A phenylalanine near the end of a helix, with a tryptophan right beside it, is our landmark on the target, a bacterial four helix bundle protein.

Here is the target: MNQQQNPKESDWKQFRKMVPGLRERYLEETIPYIQDVLNDKNRTPTQRFWDTYKKMEKTGRILEDCLDGHSRSKMEMYMSLMFRYGLLKDEDLKHFSEELQDNLQRIRGFWER

And here is our starting minibinder, 69 residues long: GAEEFKEFLRELGDEIEDDSTFLKALVFFVVFFFKNGPSDEAFKAFLKALKKFPEKREKFIEVYNRLKQ

Predicted structure:
């Protein structure tokens, strides 16, 4: 994909600062579902192991896709992807410029229509 | 037109949501499209993501070409 216009410096700085916390929150929210699969007595031991492996692998791929390769020109693209996966949430947007908030909400509305 | 193209993009997201690499490409394309409108360069780049889905790829080409008219 071609690169976007560079964002405001304040938005880029806020984004870089926020990312480590977004990663940790996402993992904290996801690990209980992984534990449910691992502890599911209705699955055989073979199923528990491989289903857990696949769920962890999928989670890892989502983290790579959202978090690897950040650049200032692609910030909005990464943020939109993070929104779609739930790494980024509405309450996180308060810290960004109104223009960025509006742009992200417009893209989000596209997917929901 | 534009409505047909947008609806096709939504369908792609819904039908292929389990492929995170594809979904990344789709989201990036949509964000670019909203900011810049049609772009042959972006179109060609996104076609690479559709290699695994030849019927979707052919449909995407068709709908995109109609959008440009």
């Amino acid at each position: 994909m071609n690169q976007q216009q560079n964002p405001k410096e304040s938005d880029w700085k806020q984004f870089r600062k926020m990312v480590p916390g977004l990663r940790e929150r996402y993992l904290e929210e996801t690990i209980p579902y992984i534990q449910d699969v691992l502890n599911d007595k209705n699955r055989t031991p073979t199923q528990r192991f491989w289903d857990t492996y696949k769920k962890m692998e999928k989670t890892g791929r989502i983290l790579e896709d959202c978090l690897d390769g950040h650049s200032r020109s692609k910030m909005e693209m990464y943020m939109s992807l993070m929104f779609r996966y739930g790494l980024l949430k509405d309450e996180d947007l308060k810290h960004f410029s109104e223009e960025l908030q509006d742009n992200l909400q417009r893209i989000r509305g596209f997917w929901e229509r | 037109g534009a409505e047909e193209f947008k609806e096709f993009l939504r369908e792609l997201g819904d039908e292929i949501e389990d492929d995170s690499t594809f979904l990344k490409a789709l989201v990036f394309f949509v964000v670019f499209f909203f900011k810049n409108g049609p772009s042959d360069e972006a179109f060609k780049a996104f076609l690479k993501a559709l290699k695994k889905f030849p019927e979707k790829r052919e449909k995407f080409i068709e709908v995109y070409n109609r959008l440009k008219q």

Nothing here is measured; every structure and binding effect is a computational prediction.

That landmark is the target's Phe110, and the binder's Lys6, Leu9, Arg10, Val30 and Phe34 gather around it. The binder's second helix also lies along target Met77 and Leu81, with polar contacts toward either end. We make each change in the best binder so far, which we call the parent sequence.

## Position 65

We check lysine in place of Asn65 in silico, and it looks like a wash. Neither side chain makes lasting contact with the target from this spot on the fourth helix. We keep the parent sequence.

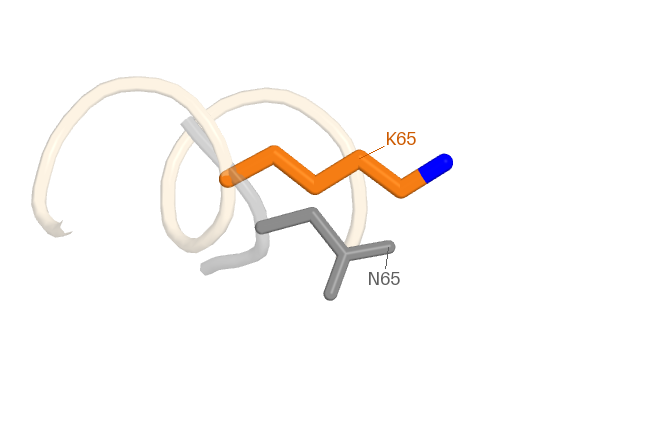
Lysine in place of Asn65, with the old side chain gray and the new one orange; target residues, otherwise blue, are too distant to appear. Each close-up shows one of several predicted models, with close polar atoms joined by dashes; the text goes by what most predictions agree on, which may be fewer bonds.

## Positions 18, 28, 34 and 41

The predicted effect on affinity of glutamine in place of Asp18, tyrosine in place of Phe28, glutamate in place of Phe34 and leucine in place of Glu41 is severely detrimental. The binder can no longer be placed reliably. A charge beside target Ile107 and Phe110 may be costly, but we cannot separate the changes.

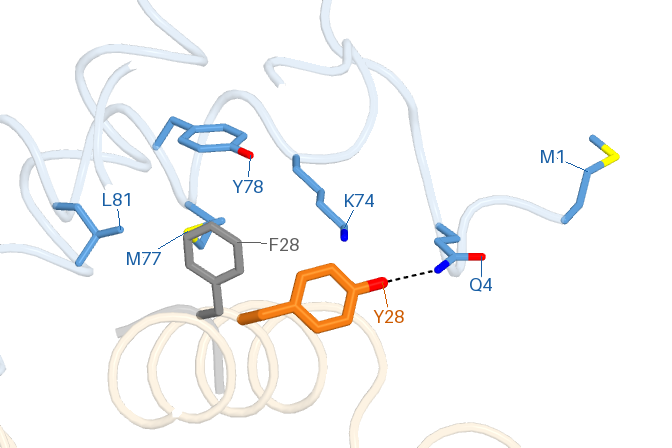
Tyrosine in place of Phe28, with target Met1, Met77 and Tyr78.

## Positions 20, 21, 26 and 46

When we put valine in place of Ser20, serine in place of Thr21, glutamate in place of Leu26 and leucine in place of Phe46, binding is expected to weaken. Valine cannot keep Ser20's hydrogen bond to target Asp65, and glutamate brings charge against target Trp111. New salt bridges form, but the binder shifts, and its Lys6 and Arg10 stop resting on target Phe110.

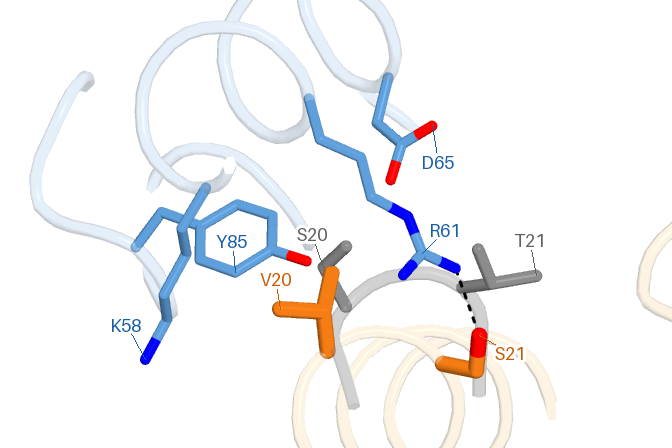
Valine in place of Ser20 and serine in place of Thr21, with target Lys58, Arg61 and Asp65.

## Positions 21, 23, 28 and 46

Swapping in lysine in place of Thr21, asparagine in place of Leu23, isoleucine in place of Phe28 and tyrosine in place of Phe46 is predicted to leave a much weaker binder. Position 23 trades packing for a hydrogen bond to target Arg84, position 28 loses target Met1 and Tyr78, and the binder moves. Lost nonpolar contact is a plausible cause.

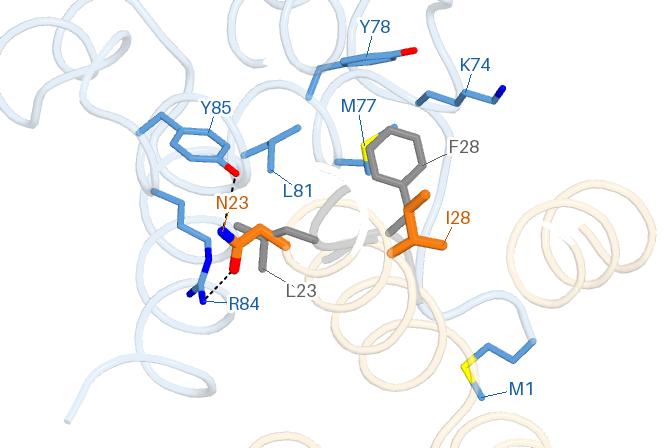
Asparagine in place of Leu23 and isoleucine in place of Phe28, with target Met77, Tyr78, Arg84 and Tyr85.

## Positions 26 and 34

Here's the takeaway for isoleucine in place of Leu26 and methionine in place of Phe34: predicted binding holds steady. Isoleucine still meets target Trp111, and methionine still covers target Arg106, Ile107 and Phe110, so position 34 seems not to need a ring. The parent sequence stays.

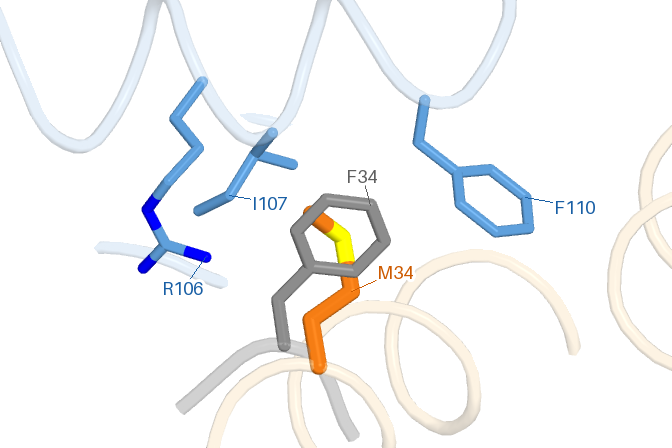
Methionine in place of Phe34, with target Arg106, Ile107 and Phe110.

## Positions 26, 28, 31 and 39

We check alanine in place of Leu26, methionine in place of Phe28, isoleucine in place of Val31 and threonine in place of Ser39, and the computed result is a major downgrade. No dependable complex emerges. Disturbed packing against target Trp111 and Met77 could be responsible, though that is a guess.

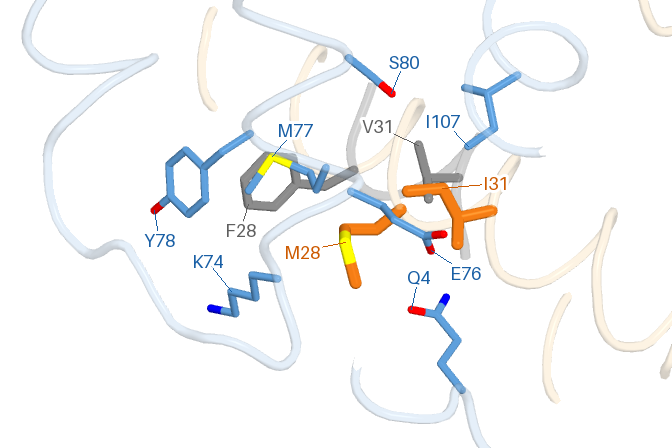
Isoleucine in place of Val31 and methionine in place of Phe28, with target Met77, Tyr78 and Ile107.

## Position 31

For threonine in place of Val31, no effect on affinity is expected. Threonine has valine's shape but carries a hydroxyl. It stays against target Met77, trades target Ile107 for Glu76, and hydrogen-bonds to target Ser80. The exchange appears even, and we keep valine.

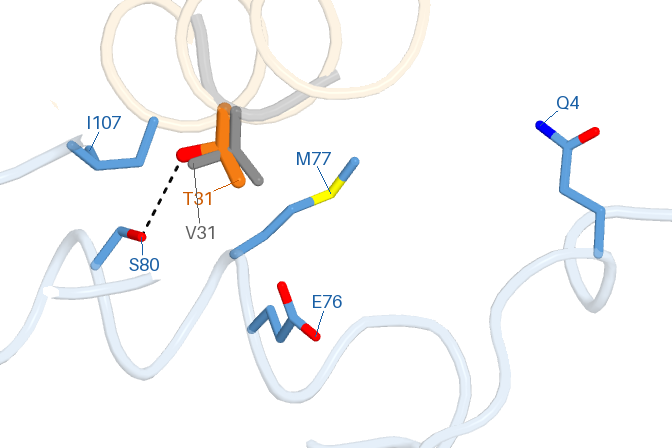
Threonine in place of Val31, with target Glu76, Met77, Ser80 and Ile107.

## Position 24

When we put phenylalanine in place of Lys24, modelled binding weakens sharply. The lysine lies along target Leu81 and hydrogen-bonds to target Tyr78 and the Asp65 backbone. A phenyl ring cannot donate those bonds, which may be why this design finds no convincing fit.

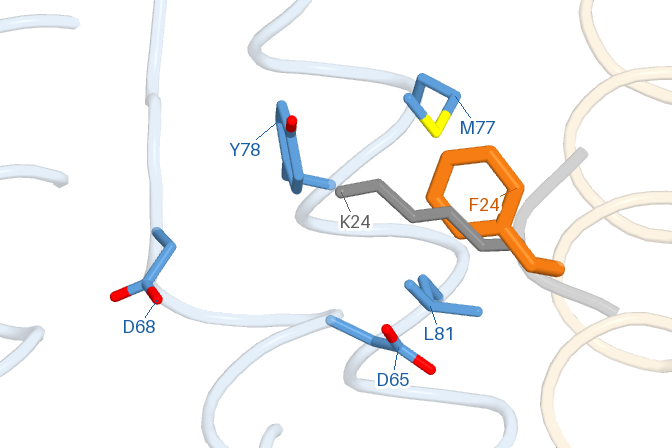
Phenylalanine in place of Lys24, with target Asp65, Tyr78 and Leu81.

## Position 34

Swapping in leucine in place of Phe34 is predicted to give a stronger binder. Leucine lets go of target Arg106 but keeps Ile107 and Phe110, while binder Asp14 gains a salt bridge to target Arg113. Perhaps a compact, branched side chain fits here better than a ring or a flexible methionine. This design becomes the parent sequence.

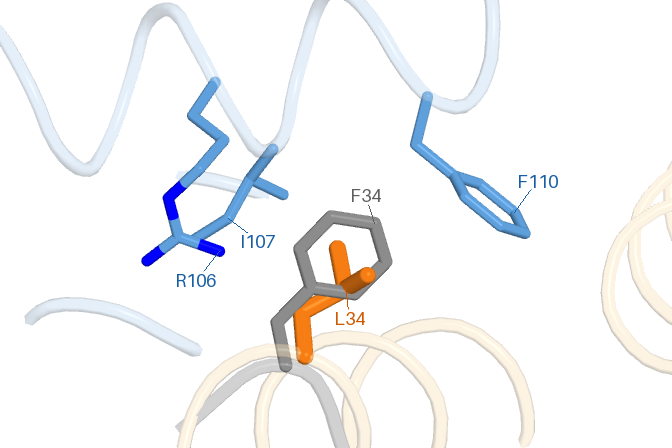
Leucine in place of Phe34, with target Arg106, Ile107 and Phe110.

## Position 18

Here's the takeaway for lysine in place of Asp18: predicted binding deteriorates. This loop aspartate pairs with target Lys58, and reversing its charge removes that salt bridge, a likely cost in this parent sequence. Binder Asp14 also loses target Arg113.

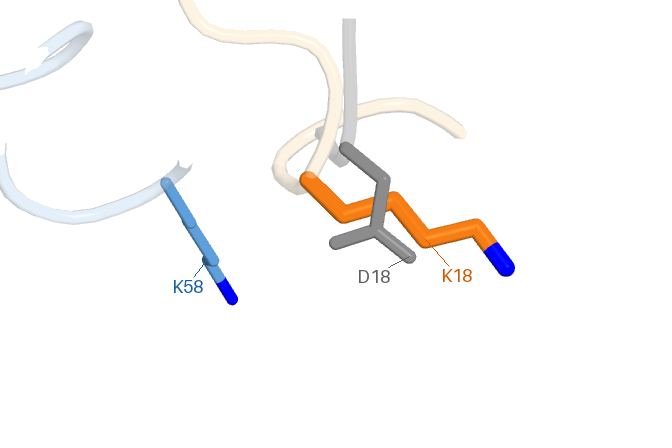
Lysine in place of Asp18, with target Lys58.

## Position 6

We check phenylalanine in place of Lys6 in silico, and it looks like a draw. The ring leans on target Phe110, as the lysine does, while the bridge from binder Asp14 to target Arg113 drops out. We keep lysine.

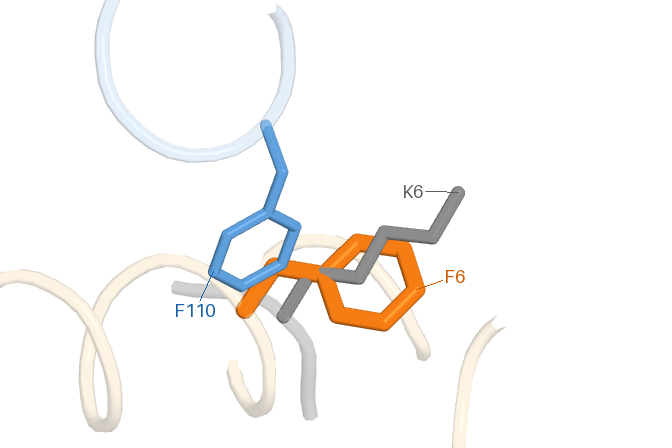
Phenylalanine in place of Lys6, with target Phe110.

## Positions 6, 23, 31 and 32

The computed effect on affinity of histidine in place of Lys6, tyrosine in place of Leu23, isoleucine in place of Val31 and valine in place of Phe32 is strongly detrimental. The smaller residue at 32 no longer reaches target Met77. The binder repositions, and its first helix loses contacts with target Phe110. No single change can take the blame.

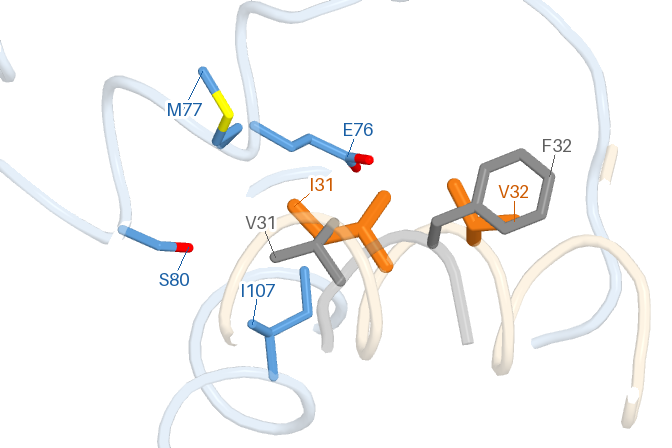
Isoleucine in place of Val31 and valine in place of Phe32, with target Glu76, Met77 and Ile107.

## Positions 13 and 27

When we put alanine in place of Gly13 and serine in place of Val27, binding is expected to strengthen. Alanine, a better helix former, keeps the backbone hydrogen bond to target Arg84 and adds contact with target Trp111. Serine hydrogen-bonds to target Ser80 and the Met77 backbone. Either change could drive the gain, and both enter the parent sequence.

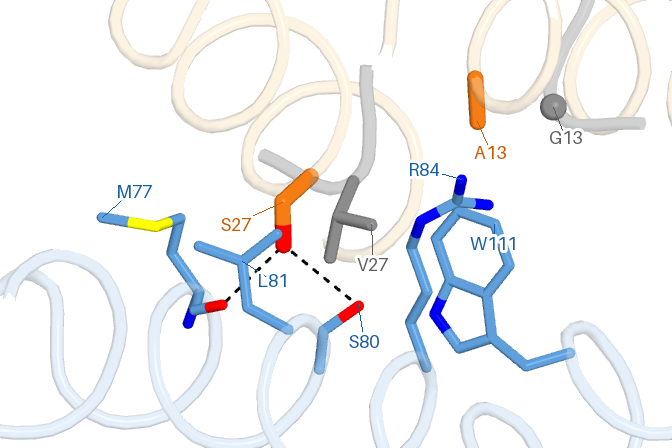
Serine in place of Val27 and alanine in place of Gly13, with target Met77, Ser80, Arg84 and Trp111.

## Positions 6 and 44

Swapping in leucine in place of Lys6 and asparagine in place of Lys44 is predicted to leave a weaker binder. Leucine still touches target Phe110, and position 44 has no steady partner either way, so local contacts don't explain it. Losses elsewhere include the bridge from binder Glu17 to target Lys58.

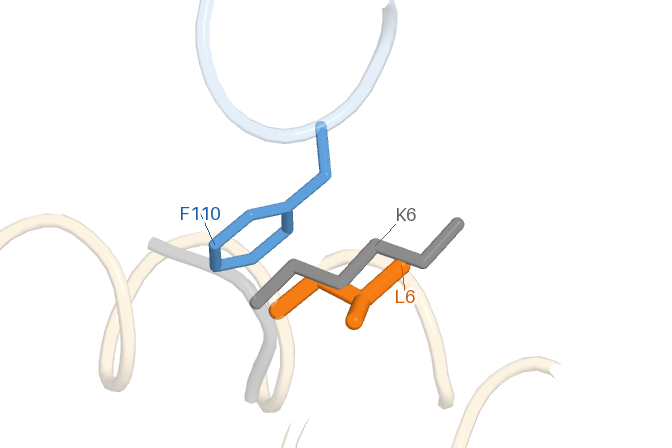
Leucine in place of Lys6, with target Phe110.

## Positions 18, 22, 53 and 59

Here's the takeaway for lysine in place of Asp18, alanine in place of Phe22, tyrosine in place of Phe53 and arginine in place of Lys59: predicted binding improves. Position 18 gives up a salt bridge, by now with target Arg61, and the others have no lasting target contact. Binder Glu17 and Leu23 gain contacts with target Tyr85, so the benefit may be indirect. Notice that the same lysine hurts when tried alone in an earlier parent sequence. We carry all four changes forward.

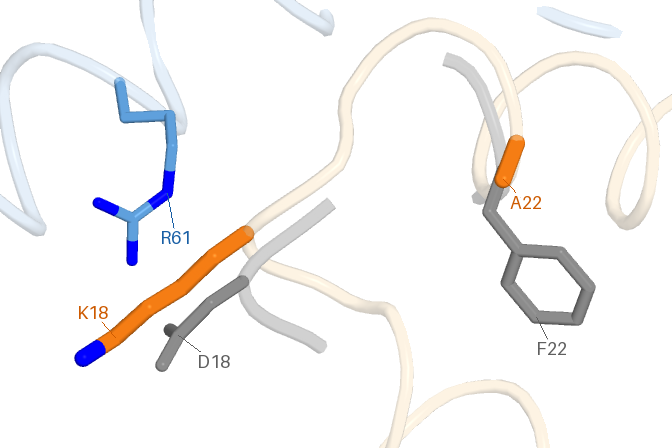
Lysine in place of Asp18 and alanine in place of Phe22, with target Arg61.

## Positions 3, 10, 17 and 45

We check glutamine in place of Glu3, tyrosine in place of Arg10, glycine in place of Glu17 and valine in place of Ala45, and the prediction is a steep downgrade. Tyrosine loses arginine's hydrogen bond to the target's Phe110 backbone. Glycine gives up salt bridges to target Lys58 and Arg84. Both losses may contribute.

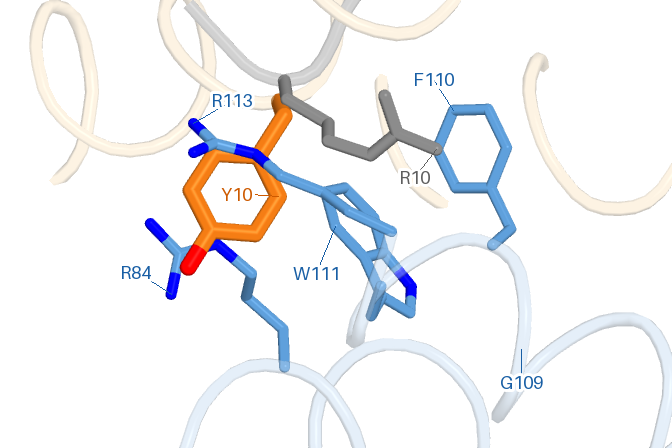
Tyrosine in place of Arg10, with target Arg84, Phe110, Trp111 and Arg113.

## Position 35

For leucine in place of Lys35, we expect essentially no effect on affinity. Leucine stays against target Asn103 but loses the salt bridge to target Glu76, which suggests that this bridge is dispensable. The parent sequence stands.

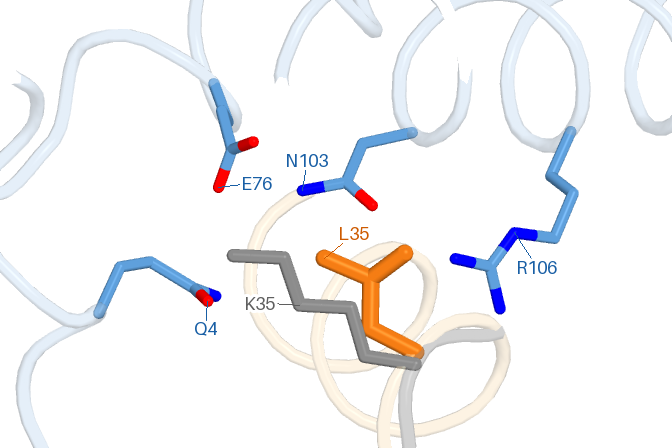
Leucine in place of Lys35, with target Glu76 and Asn103.

## What this target wants

Our best design carries Ala13, Lys18, Ala22, Ser27, Leu34, Tyr53 and Arg59. It is predicted to bind far better than the start, with a confidently modelled interface.

Here is its sequence: GAEEFKEFLRELADEIEKDSTALKALSFFVVFFLKNGPSDEAFKAFLKALKKYPEKRERFIEVYNRLKQ

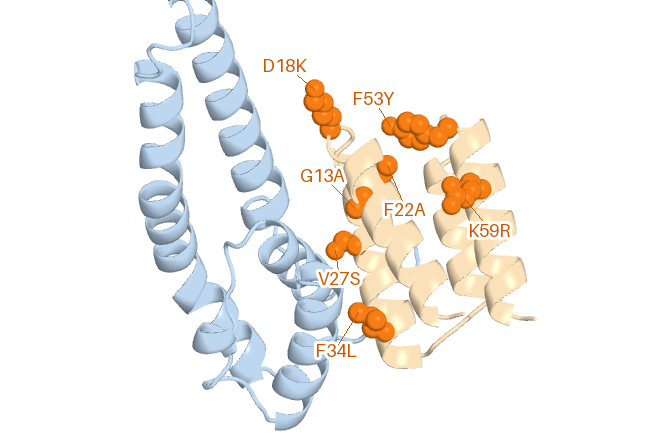
The whole final complex, with the target pale blue, the binder pale orange and side chains that differ from the start as orange spheres.

The predictions favor surrounding target Phe110 and Ile107 with hydrocarbon, supplied by binder Leu9, Val30, Val31 and Leu34 and the long side chains of Lys6 and Arg10. Leucine is the preferred choice at 34, while 6 tolerates phenylalanine and 31 tolerates threonine. They also favor, as a pair, alanine at 13 against target Trp111 and a hydrogen-bonding serine at 27 beside target Ser80.

Near target Asp65, they favor keeping binder Lys24 and avoiding phenylalanine there. Less directly, since the evidence comes from combined changes, they support nonpolar bulk at binder positions 23 and 28, arginine at 10, and an acid at 17 facing target Lys58 and Arg84. With the same caution, they argue against putting acids on the target's hydrophobic patch, and against combinations that pull the binder's first helix off target Phe110.